A minibinder against a bacterial methylated-DNA–protein-cysteine S-methyltransferase

A tryptophan sat at the heart of the site on this methyltransferase, between a loop bearing an aspartate and a helix offering mostly small or aliphatic side chains. The binder was a helical protein of 67 residues.

Target sequence: MTDFSEEVYATVQRIPRGRIINYGGVAALVGNPRAARGVGYALSHLPSGTDVPWWRVVNRRGGISTSRFTGTAQTQRAILESEGVEFDDLGHASFERFGWDPYAA

Starting binder: QSEEQERMFKVMRRILKRDFGDDEIAEKYFDEAYREFKKRAKGKTLSDNQAAVLFAEIVFEVIEKNR

Folding the sequences together gives this model.
Amino acid sequence: MTDFSEEVYATVQRIPRGRIINYGGVAALVGNPRAARGVGYALSHLPSGTDVPWWRVVNRRGGISTSRFTGTAQTQRAILESEGVEFDDLGHASFERFGWDPYAA
Amino acid sequence: QSEEQERMFKVMRRILKRDFGDDEIAEKYFDEAYREFKKRAKGKTLSDNQAAVLFAEIVFEVIEKNR
Repeated sequence: MTDFSEEVYATVQRIPRGRIINYGGVAALVGNPRAARGVGYALSHLPSGTDVPWWRVVNRRGGISTSRFTGTAQTQRAILESEGVEFDDLGHASFERFGWDPYAA
Repeated sequence: QSEEQERMFKVMRRILKRDFGDDEIAEKYFDEAYREFKKRAKGKTLSDNQAAVLFAEIVFEVIEKNR
């Protein structure tokens, strides 16, 4: 397990229920703003049954990627909906409504 | 807890109703998924996150098995 992956997992763990952030946003928070694909890779290596809320990380349009790394798109969407996130007709959730702002105080 | 659980149940029942088109069939499969969830969770302490993922995965397994 790399230091980068551990930082990603710790950062993602901070995302509140019902809030979302994109892969680039996580990359920026861990101090490597160009590593959005590396965030995806780290999340794809999470074990089944993980407590890390990987479903709260979405693409920059607020949509769900078709990647198969830790679950299906159906599972990710269903869990986000159970947390109160809403998706439009294009399958995108609004960052204005549901985005996590880690700097808000 | 029960509020979050109720939302998950509502979402999953909606998905089952959409996929099978009948309330009785949807409830049958919901009950099957819930029984399987209880079986897999027996003797374990699951966080809310872990429980949500496990239950959702089981519901989709039941859907695929019966479509």

Binder helix 1 lay against target Arg17, Ala78, Ile79, Glu81 and Ser82. Helix 3 ran from the target's Gly49 and Asp51, past Trp55, to Gln74 and Thr75. All structures and outcomes here were computed, each effect coming from a comparison of predicted interfaces rather than an experiment. Substitutions were always in the binder, and each variant was built on and judged against the best design so far, the incumbent.

1. Asp48→Glu + Phe60→Gln. Asp48 had formed a salt bridge with target Arg17, and Phe60 had packed against target Gln74, Thr75 and Ala78. Predicted affinity fell sharply, and the starting design stayed. Glu48 found no steady partner, while Gln60 touched target Gly71 and hydrogen-bonded to Gln74, which binder Ile15 now also met. These gains probably could not repay the loss of both an ion pair and a broad aromatic surface.

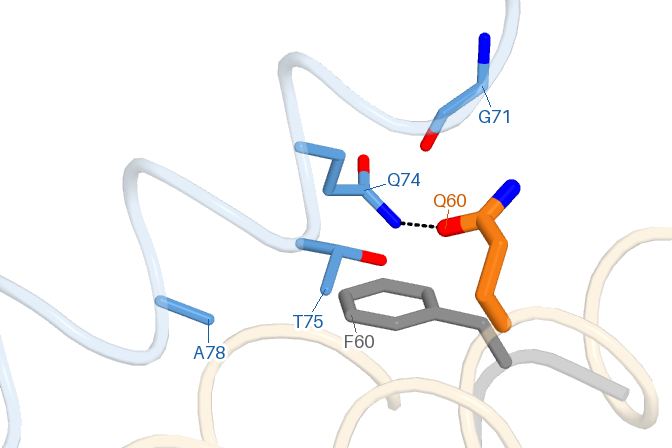
Phe60→Gln beside target Gly71, Gln74, Thr75 and Ala78, with the old side chain gray, the new one orange and target residues blue. Only one of the repeated predictions is pictured each time, with dashes for its possible hydrogen bonds; some don't hold up in repeat predictions, and the text doesn't count them.

2. Asn49→Val + Phe60→Ile. Asn49 had hydrogen-bonded to target Arg56 and the Asp51 backbone while packing on Asp51 and Trp55; Phe60 had covered the target helix. My reading of the prediction was that the pair greatly weakened binding, so it was dropped. The binder had no reliable placement. Valine cannot make side-chain hydrogen bonds and isoleucine covers less than a phenyl ring, so either could have been responsible.

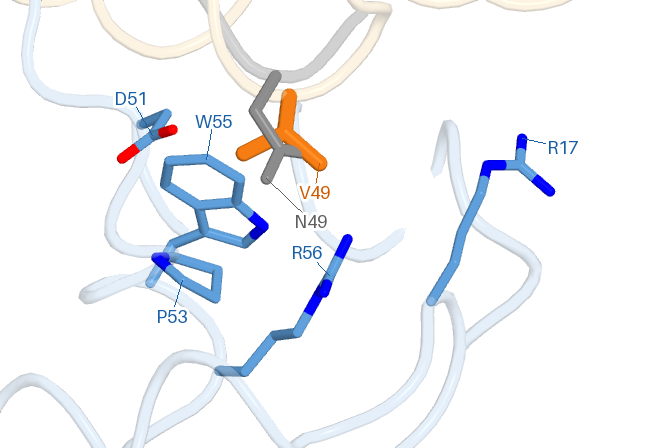
Asn49→Val with target Asp51, Pro53, Trp55 and Arg56.

3. Gln1→His + Lys17→Leu + Thr45→Gly. None of these residues had held a steady contact with the target. At a glance, the variant seemed neutral for predicted binding, and the incumbent stood. The replacements made no lasting contacts either, which probably explained the indifference.

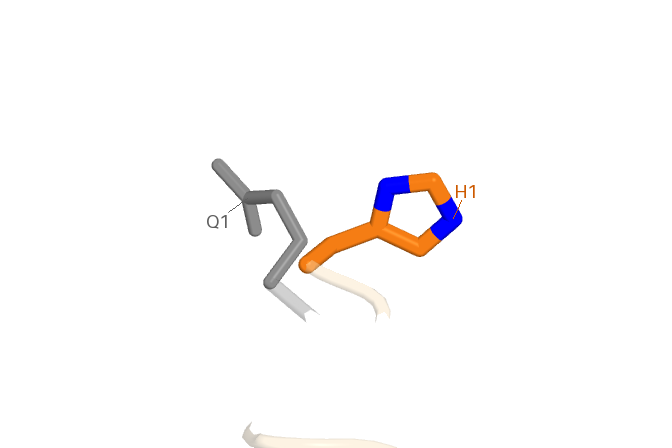
Gln1→His, with no target residue near enough to draw.

4. Gln1→His + Ala56→Val. Gln1 had no steady partner, and Ala56 had packed on target Ile79. Computed affinity went up, and this variant became the incumbent. Val56 reached both Thr75 and Ile79, while His1 stayed unengaged. Binder Arg7 picked up target Gly84, though Met8 lost Ile79 and Val11 lost Ala78. Valine's extra methyl groups plausibly filled space against the target helix, but that substitution was never tested alone.

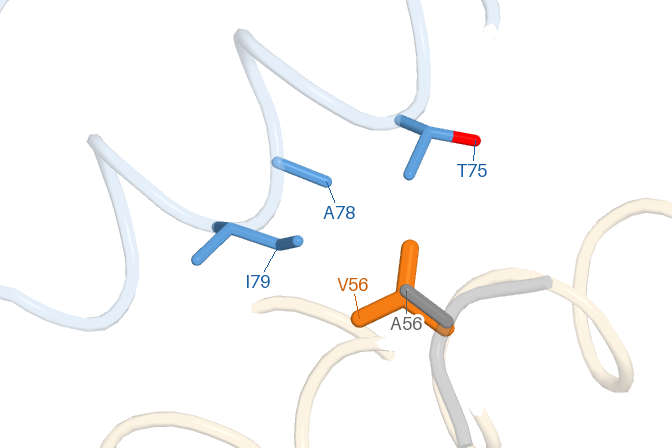
Ala56→Val against target Thr75, Ala78 and Ile79.

5. Met12→Ala + Ile15→Ala. Both helix 1 residues had only grazed target Ala78. Going by the model, I took the pair to weaken binding severely, and it was discarded. No trustworthy pose emerged. Such light contacts hardly explained the result; perhaps these hydrophobic side chains supported the binder's own helical packing.

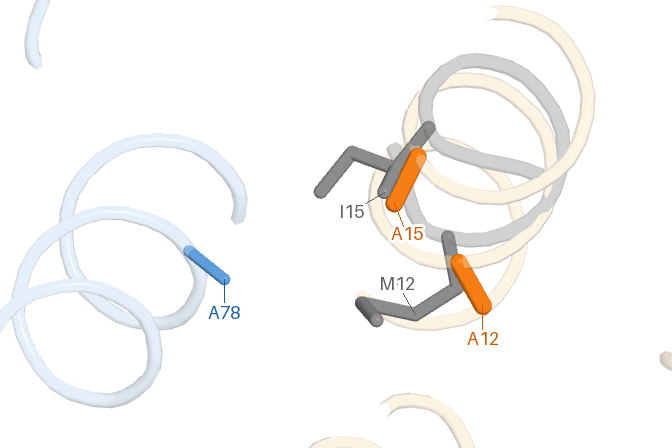
Met12→Ala + Ile15→Ala near target Ala78, overlaid on the incumbent's pose.

6. Glu4→Pro + Met8→Val. In the incumbent, Glu4 had packed on target Arg17 and Met8 on target Ser82. On a quick look, the pair appeared to help predicted binding, and both were carried forward. Each new residue kept the same partner. Elsewhere, binder Arg14 formed a salt bridge with target Glu81 and Val11 regained Ala78, while Arg7 lost Gly84 and Asn49 stopped packing on Asp51. Helix 1 may have settled more favorably, though neither substitution could be credited separately.

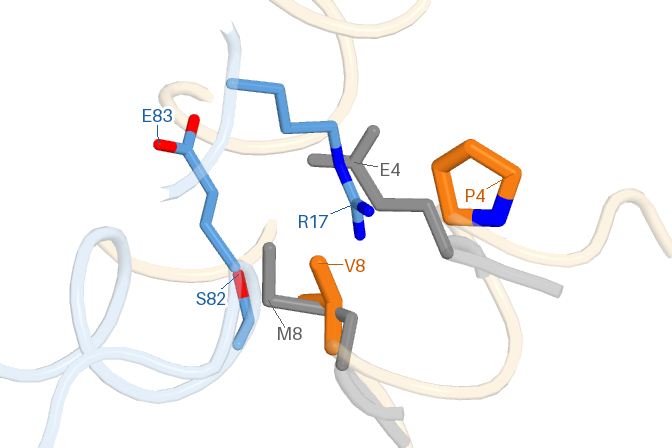
Glu4→Pro + Met8→Val with target Arg17, Ser82 and Glu83.

7. Arg14→Gln + Phe60→Leu. Arg14 had paired with target Glu81, and Phe60 had spanned Gln74, Thr75 and Ala78. Modelled affinity dropped steeply, leaving the incumbent in place. The uncharged Gln14 had no steady contact. Leu60 kept Gln74 and Thr75 but missed Ala78, as did binder Val11. Losing the salt bridge and uncovering that alanine may both have counted.

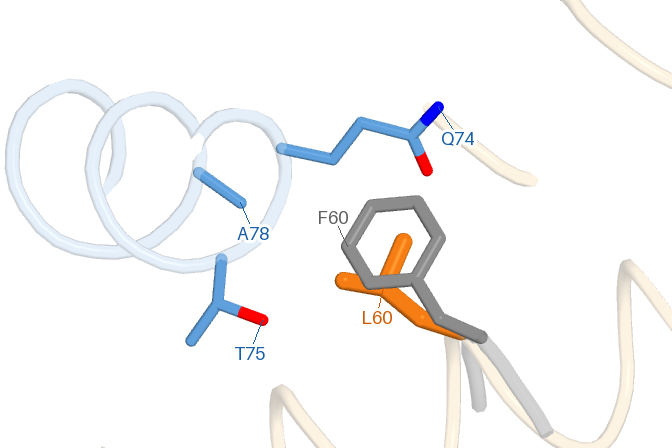
Phe60→Leu against target Gln74, Thr75 and Ala78.

8. Val8→Lys + Asn49→Tyr + Phe60→Tyr. Val8 had touched target Ser82, Asn49 had engaged the Asp51 backbone and Trp55, and Phe60 had lain on the target helix. My expectation from the model was much weaker binding, and none was retained. The complex could not be placed with confidence. A new charge, a bulky ring in place of a small amide and an added hydroxyl were all possible causes.

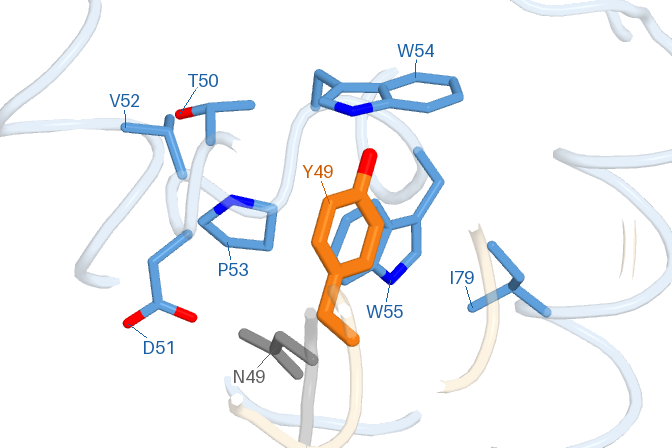
Asn49→Tyr among target Asp51, Pro53, Trp55 and Ile79, overlaid on the incumbent's pose.

9. Gln5→Met + Arg7→Ser + Glu61→Lys. Only Arg7 had a steady contact, packing on target Ser82 with its positive charge close to target Arg17. On first inspection, the trio seemed to improve predicted binding, and it became the incumbent. Ser7 kept Ser82, binder Asn49 packed on Asp51 again, and Met5 and Lys61 had no steady partners. Relief of charge repulsion was conceivable, but the gain could equally have come indirectly from the other two positions.

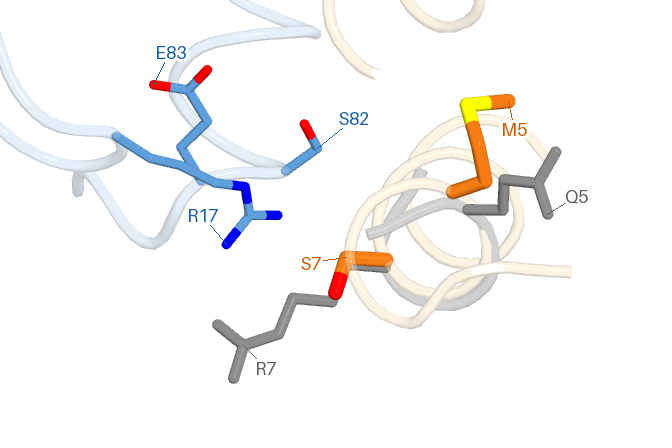
Arg7→Ser + Gln5→Met near target Arg17, Ser82 and Glu83.

10. Met12→Tyr + Arg14→Gln. Met12 had brushed target Ala78, and Arg14 had bridged to target Glu81. The affinity prediction came out far lower, so the pair was set aside. No dependable pose was found. Glutamine again removed the charge facing Glu81, and tyrosine may have fitted poorly where a flexible methionine had sat.

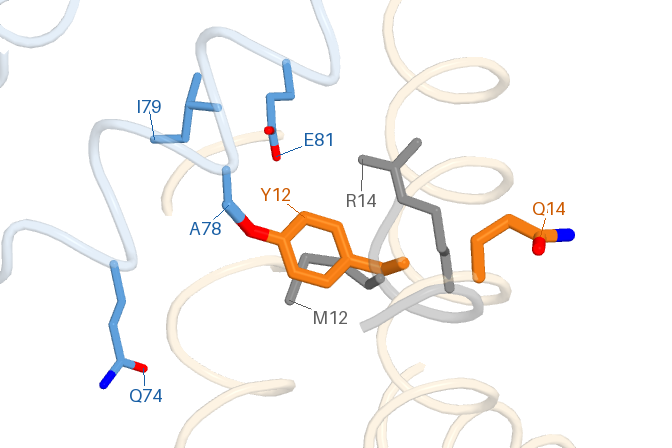
Met12→Tyr + Arg14→Gln with target Gln74, Ala78, Ile79 and Glu81.

11. Arg14→Tyr + Glu57→Trp. Arg14 had been the partner of target Glu81, whereas Glu57 had only skimmed target Thr75. I read the calculation as predicting much weaker binding, and the incumbent held. Tyr14 made no steady contact, Trp57 still only skimmed Thr75, and binder Val11 lost Ala78. The two rings apparently added no packing to offset the missing salt bridge.

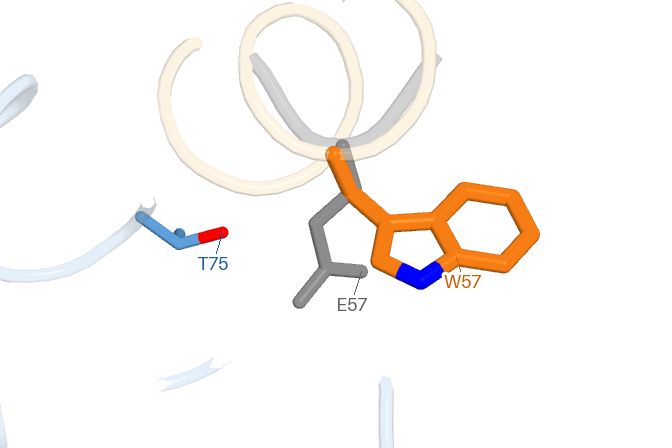
Glu57→Trp beside target Thr75.

12. Arg14→Gly + Ala52→Arg + Glu57→Phe. Besides the Arg14 bridge to target Glu81, the old contacts were faint: Ala52 with target Ile79 and Glu57 with target Thr75. In brief, the set seemed to hurt predicted binding badly and was rejected. Its docking was uncertain. Glycine removed the bridge and tends to loosen helices, while arginine may have been too large and polar beside Ile79.

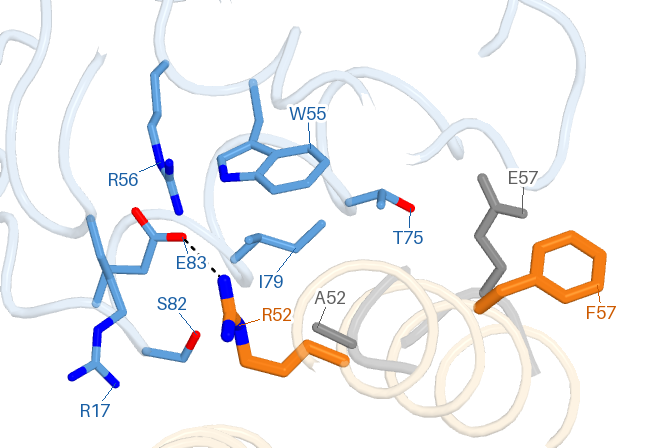
Ala52→Arg + Glu57→Phe with target Trp55, Arg56, Thr75 and Ile79.

13. Asn49→His + Glu57→Ser. Asn49 had hydrogen-bonded to the target's Asp51 backbone and packed on Asp51 and Trp55; Glu57 had scarcely reached Thr75. Computed affinity was sharply down, and neither change was kept. The model gave no convincing arrangement. Histidine can hydrogen-bond, but its ring may not have matched the amide's geometry, and a contribution from Ser57 could not be excluded.

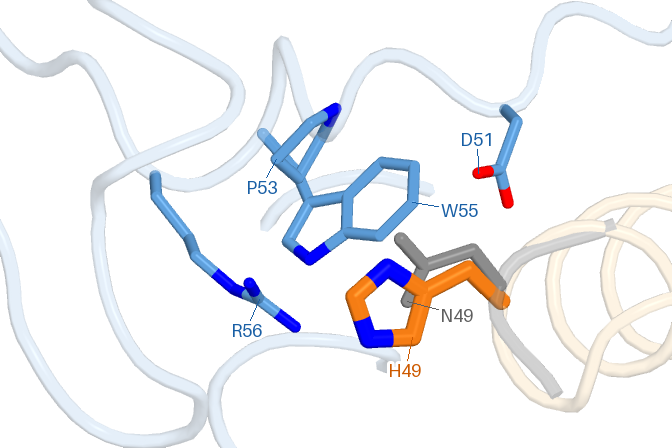
Asn49→His with target Asp51, Pro53, Trp55 and Arg56, overlaid on the incumbent's pose.

14. Ser7→Asn + Gln50→Glu + Glu57→Asp. Ser7 had touched target Ser82, and Glu57 had grazed Thr75. Gln50 had hydrogen-bonded to the target's Gly49 backbone and packed on Asp51. My guess from the model was that binding weakened, and the incumbent remained. Asn7 kept Ser82 and Asp57 gained a hydrogen bond to Thr75. Glu50, however, lost the backbone bond and set a negative charge beside Asp51, the likeliest source of the penalty.

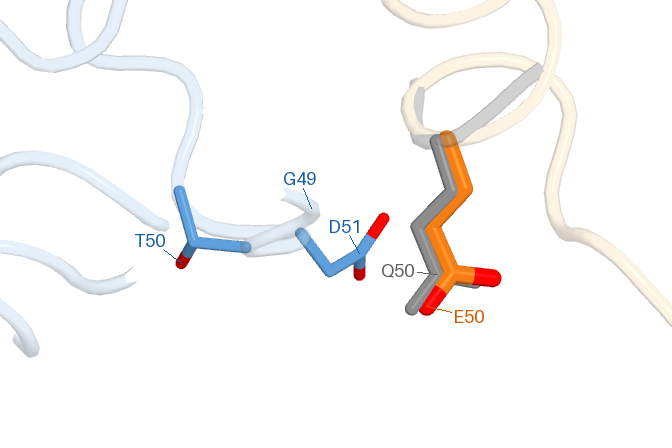
Gln50→Glu against target Gly49, Thr50 and Asp51.

15. Ser7→Arg + Val59→Ala. Ser7 had packed on target Ser82, and Val59 had no steady target contact. On a quick pass, predicted binding looked about the same, so the variant was not adopted. Arg7 packed on Ser82, Ala59 stayed unengaged, and binder Glu57 now packed on Thr75. Arginine's return at no evident cost argued against crediting the gain in variant 9 simply to its removal.

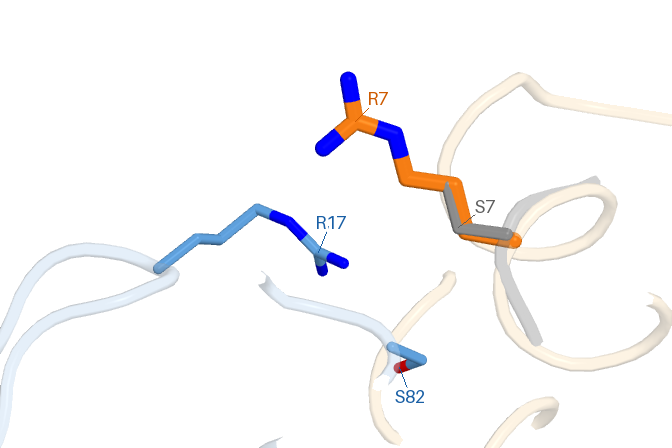
Ser7→Arg near target Arg17 and Ser82.

16. Val11→Ser + Asn49→Met. Val11 had packed across target Ala78, Glu81 and Ser82, and Asn49 had engaged Asp51 and Trp55. Predicted affinity fell a long way, and the incumbent stayed. Ser11 kept only Ser82, which binder Ser7 no longer touched. Met49 packed on target Pro53 and Trp55 but gave up the backbone hydrogen bond. Both ends of the interface were probably weakened, and nonpolar contact with the tryptophan did not rescue the pair.

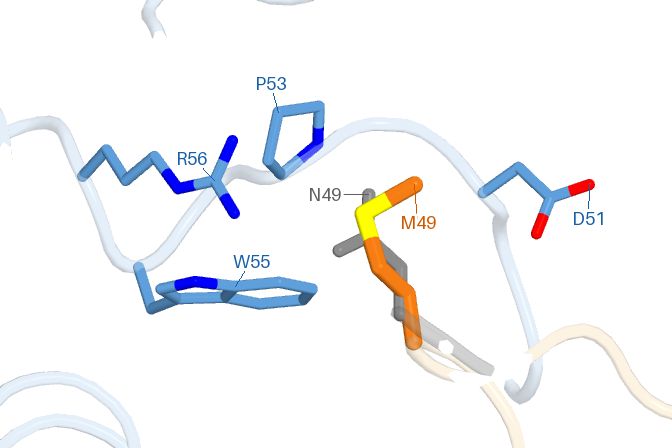
Asn49→Met with target Asp51, Pro53, Trp55 and Arg56.

17. Pro4→Ala + Val8→Leu + Ser47→Thr. Pro4 had packed on target Arg17, Val8 on Ser82, and Ser47 had hydrogen-bonded to target Asp51. I took the prediction to mean essentially unchanged binding, and the incumbent was retained. Ala4 only brushed Arg17, Leu8 kept Ser82, and Thr47 preserved the hydrogen bond while adding packing on Asp51. Ser7, Val56 and Phe60 lost their contacts with target Ser82, Ile79 and Thr75, respectively. Small gains and losses may have cancelled.

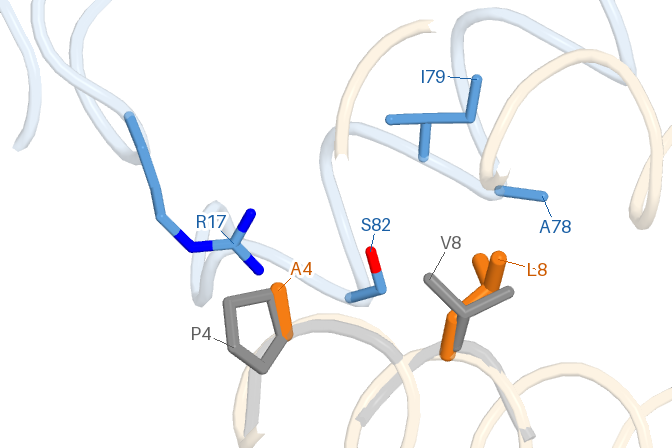
Val8→Leu + Pro4→Ala with target Arg17, Ala78, Ile79 and Ser82.

The best design overall was variant 9, carrying Gln1→His + Glu4→Pro + Gln5→Met + Arg7→Ser + Met8→Val + Ala56→Val + Glu61→Lys. It was predicted to bind far better than the start, with a confidently modelled interface.

Final binder: HSEPMESVFKVMRRILKRDFGDDEIAEKYFDEAYREFKKRAKGKTLSDNQAAVLFVEIVFKVIEKNR

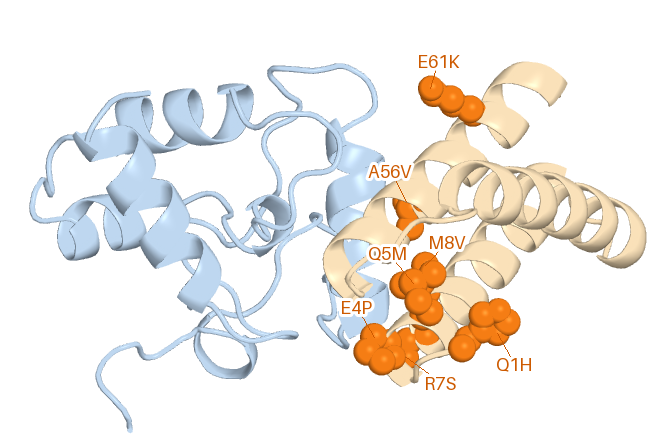
The whole final complex, with the target pale blue, the binder pale orange and side chains differing from the start as orange spheres.

Because substitutions always came in groups, the preferences at individual positions remained inferences. Against the target's loop, the predictions favored a binder with precise, uncharged polar groups: Asn49 bonding to the Asp51 backbone beside Trp55, Gln50 bonding to the Gly49 backbone, and a hydroxyl at position 47 for Asp51. Across target Trp55 and the neighboring helix, they favored compact hydrophobic residues, with Val53 on Trp55 and Ile79, Val56 on Thr75 and Ile79, and Val11 on Ala78, Glu81 and Ser82. They also favored Phe60 over target Gln74, Thr75 and Ala78, and a positive Arg14 opposite Glu81.

Every variant that replaced binder Arg14, Asn49 or Phe60 was predicted to be much worse. Other changes to avoid, on this evidence, were an acid at position 50, serine at 11, and trimming Met12 and Ile15 together. Positions 4, 7 and 8 appeared more forgiving, accepting several side chains near target Arg17 and Ser82.